# Reading the interface between an antibody Fv and YhcO

The target is YhcO, an uncharacterized protein from Escherichia coli O157:H7.

Target sequence: MNIYTFDFDEIESQEDFYRDFSQTFGLAKDKVRDLDSLWDVLMNDVLPLPLEIEFVHLGEKTRRRFGALILLFDEAEEELEGHLRFNVRH

The site is largely helical. It mixes hydrophobic side chains with many acidic ones and a pair of arginines.

The binder is an antibody Fv, starting from: VH: QVQLVQSGAEVKKPGASVKVSCKASGYTLKSLGIHWVRQAPGQGLEWMGYISLIRGKANYHQNFKDRVTMTRDTSISTAYMELSRLRSDDTAVYYCARVFFRGWWPLEDHPWGQGTTVTVSS VL: DIVMSQSPSSLSASVGDRVTITCKSSQSLYVSYYGPDFLAWYQQKPGKSPKLLIYWASERQSGVPDRFSGSGSGTDFTLTISSLQPEDFATYYCQQSYKGLTFGQGTKLEIK

Numbering runs sequentially along each chain and follows no antibody scheme. Every structure and outcome here reflects a model's prediction of the interface rather than a laboratory measurement.

Each round makes one mutation in the parent, the best design so far, and only improvements are carried forward. The starting design cannot be placed on the target with confidence.

## Round 1

Problem: What does R to K at position 55, in heavy CDR-H2, do?

Solution: The mutation is predicted to be harmless, but brings no gain. It keeps the positive charge, and neither design has a reliable pose from which to read contacts.

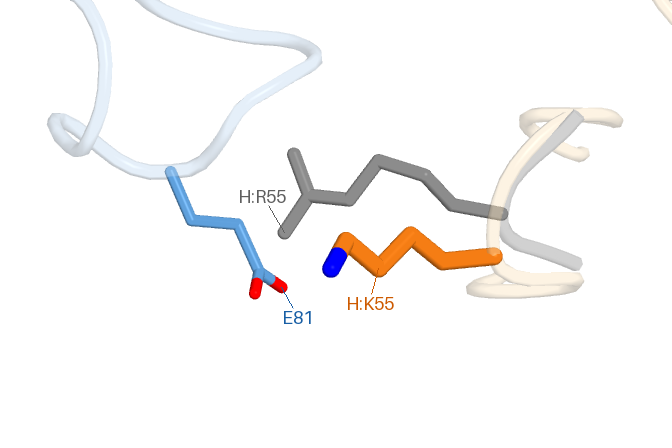
Heavy R to K at position 55 is shown with the old side chain gray, the new one orange and target E81 blue. In every panel, a dashed line is a polar contact in that particular model; the text counts only contacts that most of the models share.

## Round 2

Problem: How does F to Y at position 38, in light CDR-L1, fare?

Solution: The variant is predicted to bind worse. Tyrosine adds a hydroxyl to the ring, but with both poses uncertain, contacts cannot explain the loss.

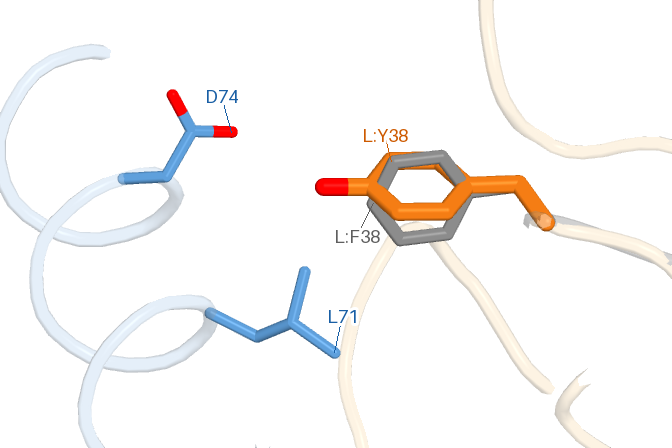
Light F to Y at position 38 appears with target L71 and D74.

## Round 3

Problem: What follows from G to H at position 103, in heavy CDR-H3?

Solution: This is a slightly better predicted binder and becomes the parent. A credible pose emerges, with heavy H103 resting against target L71 and making a backbone hydrogen bond to target E75. Replacing flexible glycine may steady the loop while adding contact surface.

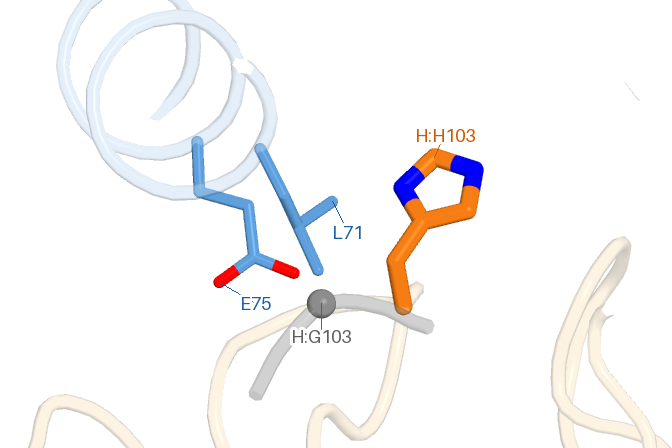
Heavy G to H at position 103 appears with target L71 and E75.

## Round 4

Problem: What is the effect of W to S at position 104, in heavy CDR-H3?

Solution: It is predicted to be harmful. Heavy W104 has no consistent target contact, yet the pose becomes uncertain without it. The large ring may support the loop's shape.

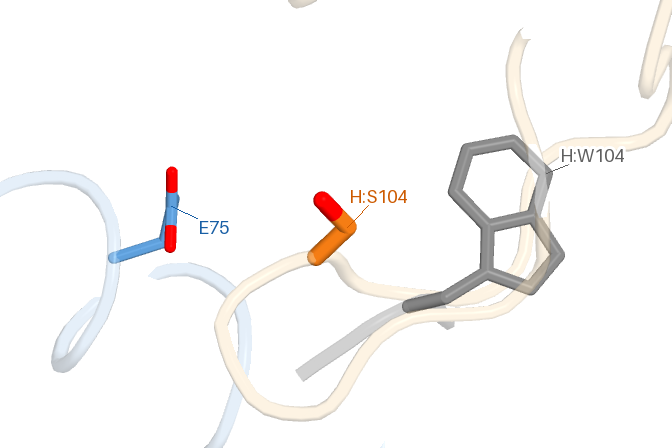
Heavy W to S at position 104 appears with target E75.

## Round 5

Problem: How does Y to V at position 33, in light CDR-L1, compare with the parent?

Solution: It gives a poorer predicted binder. Light Y33 lies against target I70 and V88 and makes a backbone hydrogen bond to target R63. Valine, perhaps too short to cover that surface, leaves no dependable pose.

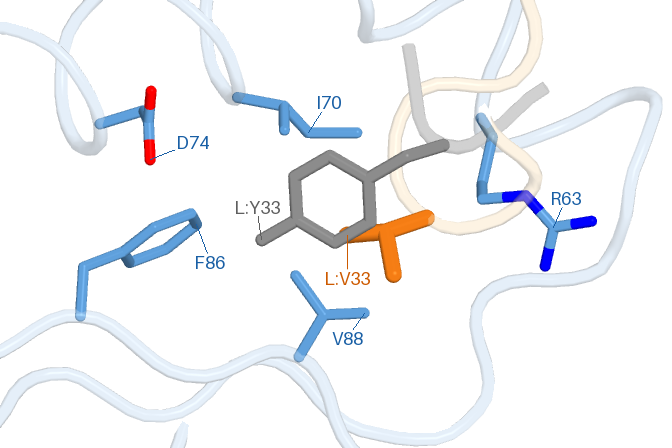
Light Y to V at position 33 appears with target residues including R63, I70 and V88.

## Round 6

Problem: What does K to N at position 30, in heavy CDR-H1, do?

Solution: Predicted binding is about the same, so the parent stays. Heavy K30 only grazes target W39, and asparagine finds no steady partner. Contacts gained elsewhere, including heavy S31 against target D40, bring no net benefit.

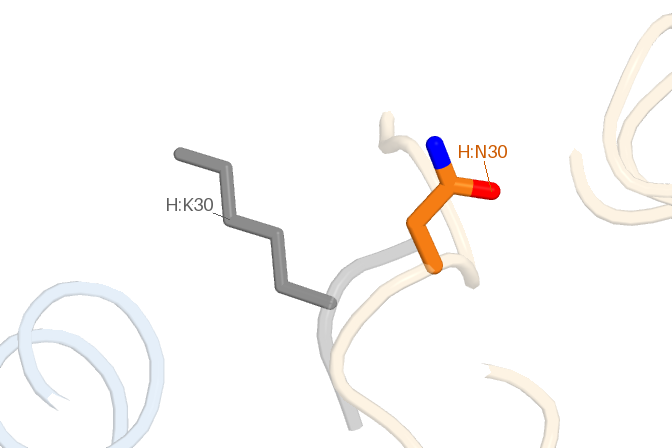
Heavy K to N at position 30 appears with no target residue close enough to draw.

## Round 7

Problem: What happens with F to N at position 100, in heavy CDR-H3?

Solution: The mutation is predicted to be harmless and is not kept. Ring contacts with target W39 and E75 give way to a hydrogen bond to target D36. Neighboring heavy F101 shifts from target E78 to W39, L72 and E75, which may compensate.

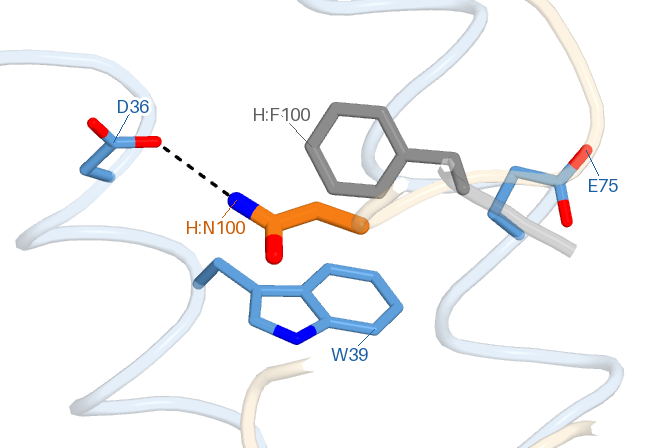
Heavy F to N at position 100 appears with target D36, W39 and E75.

## Round 8

Problem: How does L to H at position 32, in heavy CDR-H1, fare?

Solution: The design is predicted to bind better and becomes the parent. Leucine sits against target W39, whereas histidine only brushes W39 and D40. The benefit may therefore be indirect: target E75 gains a salt bridge with heavy R102, a hydrogen bond from heavy H103 and contact with heavy F101. Heavy R98 meanwhile loses its salt bridge to target D36.

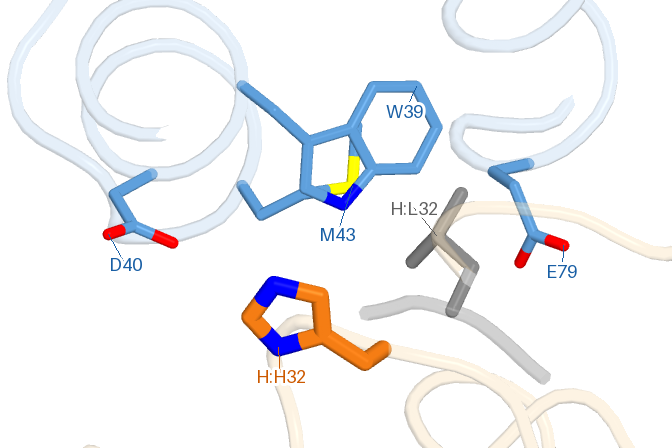
Heavy L to H at position 32 appears with target W39, D40, M43 and E79.

## Round 9

Problem: What follows from R to S at position 102, in heavy CDR-H3?

Solution: The result is a far poorer predicted binder. Heavy R102 forms salt bridges with target E75 and E78, and with serine the pose is no longer reliable. A short, neutral side chain probably cannot serve this acidic patch.

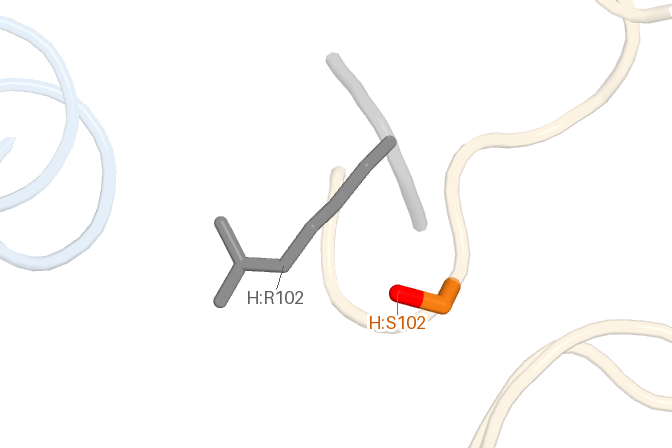
Heavy R to S at position 102 appears with no target residue close enough to draw.

## Round 10

Problem: What does H to Y at position 32, in heavy CDR-H1, do?

Solution: The variant is predicted to bind slightly worse, so histidine stays. Both rings only skim target W39 and D40. Despite some gains elsewhere, heavy E108 comes close to target D36, and repulsion between them may explain the small loss.

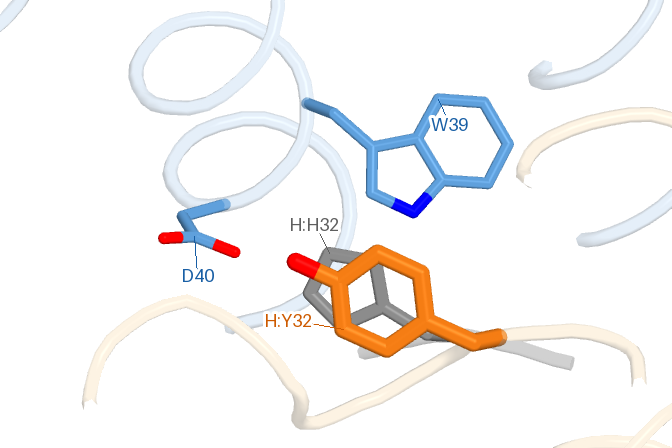
Heavy H to Y at position 32 appears with target W39 and D40.

## Round 11

Problem: What is the effect of L to N at position 107, in heavy CDR-H3?

Solution: It is predicted to be very harmful. Heavy L107 nestles against target L35, while the asparagine variant cannot be placed confidently. The side chains are similar in size, which suggests that hydrophobic character matters here.

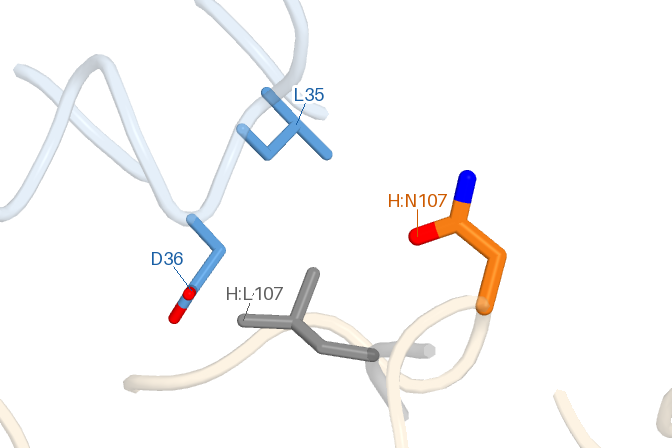
Heavy L to N at position 107 appears with target L35 and D36.

## Round 12

Problem: How does Y to E at position 34, in light CDR-L1, fare?

Solution: This design is predicted to bind far worse. Light Y34 covers target I70, L71 and D74 and hydrogen-bonds to D74. Glutamate leaves the pose uncertain, plausibly because it removes the ring and brings negative charge near an aspartate.

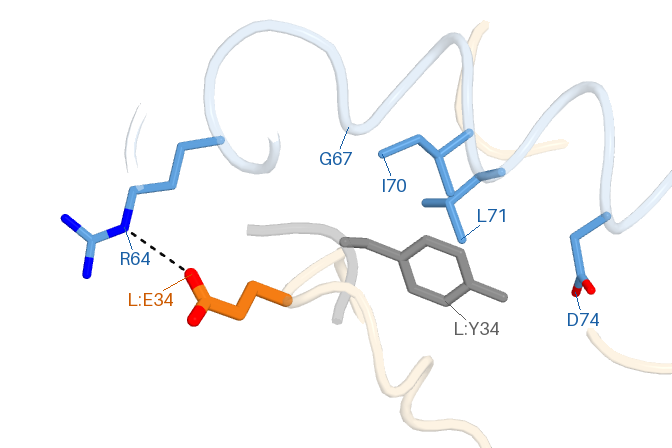
Light Y to E at position 34 appears with target residues including I70, L71 and D74.

## Round 13

Problem: What happens with F to H at position 101, in heavy CDR-H3?

Solution: Predicted binding hardly moves, and the parent stays. Histidine keeps the contact with target E75 and adds a backbone hydrogen bond to it. Heavy R102 loses its salt bridges, perhaps offset by new ones from heavy R55 to target E78 and heavy R98 to target D36.

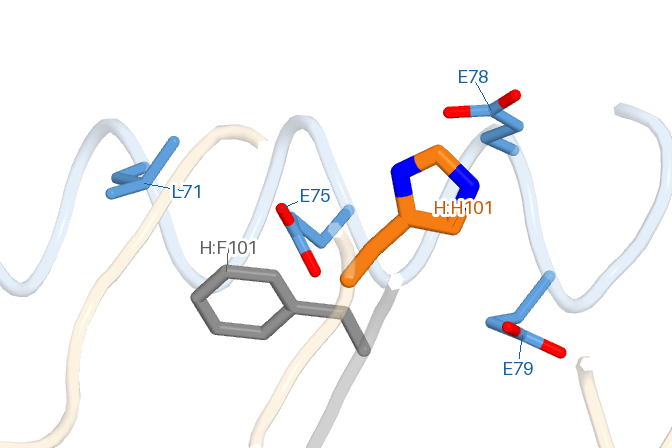
Heavy F to H at position 101 appears with target L71, E75, E78 and E79.

## Round 14

Problem: What does P to D at position 36, in light CDR-L1, do?

Solution: The mutation is predicted to be neutral and is not kept. Proline scarcely reaches target R64, whereas aspartate forms a salt bridge with it. The cost of stripping water from those charges, or the lost hydrogen bond between heavy H103 and target E75, may cancel the gain.

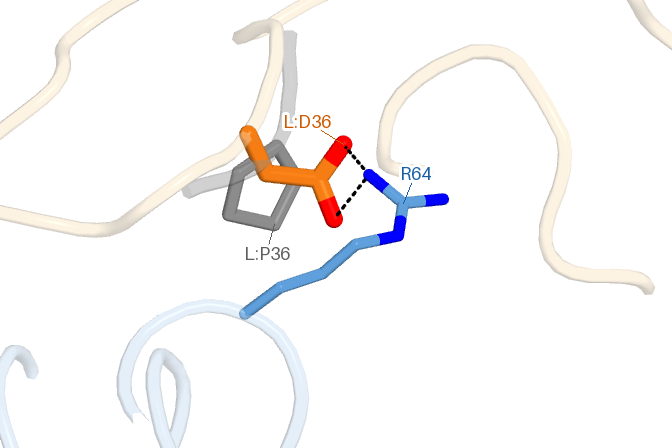
Light P to D at position 36 appears with target R64.

## Round 15

Problem: What does P to I at position 36, in light CDR-L1, do?

Solution: The variant is predicted to bind far better and becomes the parent. A glancing contact with target R64 gives way to isoleucine seated against target A68. Heavy W105 gains target L72 and light Y34 gains target G67, although light Y33 leaves target I70. Small A68 probably leaves room for a branched hydrophobic side chain, a fit that neither proline nor aspartate supplies.

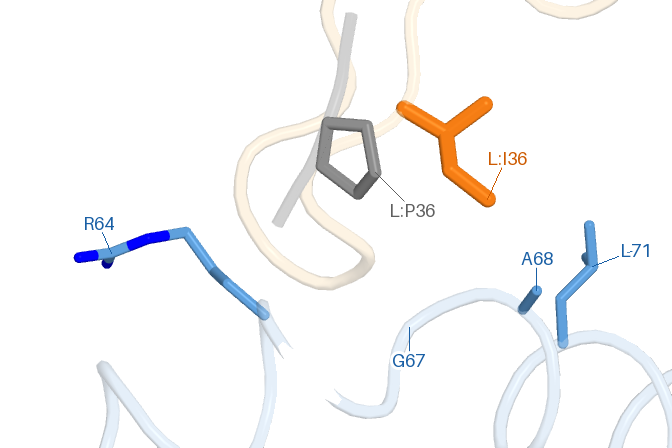
Light P to I at position 36 appears with target R64, G67, A68 and L71.

## Round 16

Problem: How does L to E at position 107, in heavy CDR-H3, compare with the parent?

Solution: It makes a poorer predicted binder. Heavy L107 now rests against target D36, which glutamate hardly contacts. Heavy R102, H103 and W105 also lose interactions with target E78, E75 and L71, respectively. As with asparagine, a polar replacement seems to unsettle the loop.

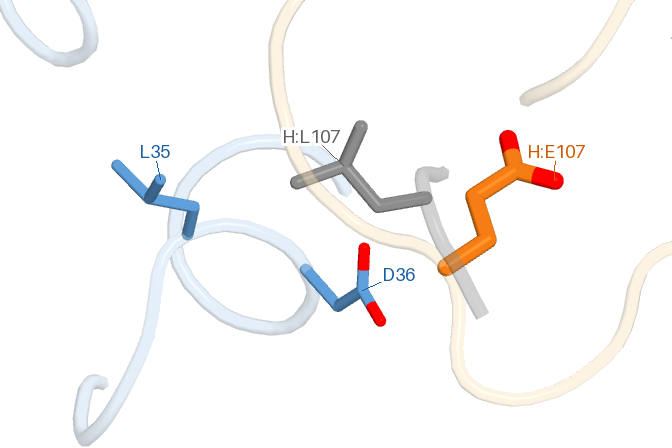
Heavy L to E at position 107 appears with target L35 and D36.

## Round 17

Problem: What follows from P to R at position 106, in heavy CDR-H3?

Solution: It is predicted to be slightly harmful. Proline only grazes target D36, while arginine leans on it and forms a salt bridge with target D40. However, heavy W105 loses target L71 and L72, and heavy R102 loses its bridge to target E78. Proline may hold these neighbors in position.

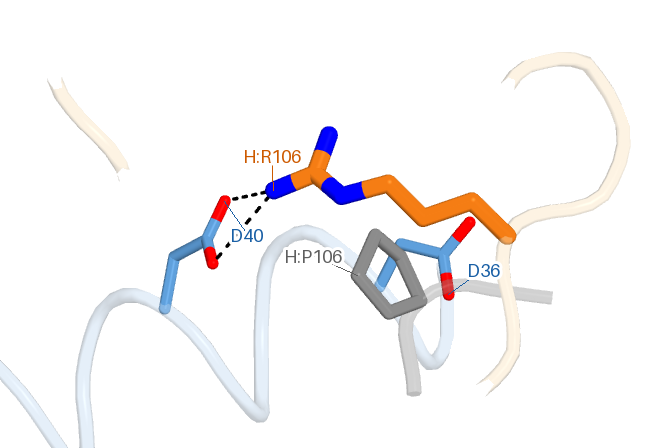
Heavy P to R at position 106 appears with target D36 and D40.

## What YhcO wants from a binder

The best design overall is: VH: QVQLVQSGAEVKKPGASVKVSCKASGYTLKSHGIHWVRQAPGQGLEWMGYISLIRGKANYHQNFKDRVTMTRDTSISTAYMELSRLRSDDTAVYYCARVFFRHWWPLEDHPWGQGTTVTVSS VL: DIVMSQSPSSLSASVGDRVTITCKSSQSLYVSYYGIDFLAWYQQKPGKSPKLLIYWASERQSGVPDRFSGSGSGTDFTLTISSLQPEDFATYYCQQSYKGLTFGQGTKLEIK

It carries heavy G to H at position 103, heavy L to H at position 32 and light P to I at position 36. It is a far better predicted binder than the start, with a confidently modelled interface.

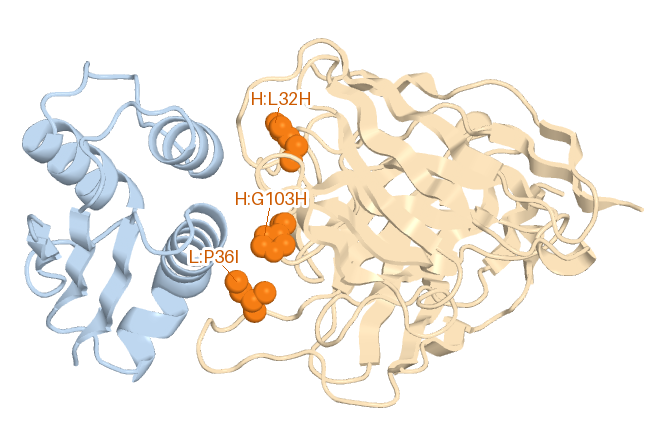
The final complex shows the target in pale blue and the binder in pale orange, with side chains that differ from the start as orange spheres.

The predictions favor hydrophobic and aromatic cover for the target helix from G67 to L72. Light I36 and W56 meet target A68, light F38 meets target L71, and heavy W105 spans target L35, L71 and L72. Tyrosines suit light position 33, beside target R63, and light position 34, which combines ring contact with a hydrogen bond to target D74.

At the acidic patch, they favor positive charges and hydrogen-bond donors. Heavy R102 pairs with target E75 and E78, heavy H103 bonds to target E75, and heavy S52 and R55 engage target E79. Among the residues tried, histidine does best at heavy position 32, despite little direct contact.

The predictions argue against serine at heavy 102 or 104, polar replacements for heavy L107, valine at light 33 and glutamate at light 34. Tyrosine at light 38 also fares worse, though it is tried only without a reliable pose. An added salt bridge is no guarantee of better predicted binding, especially when existing CDR-H3 contacts are lost along with it.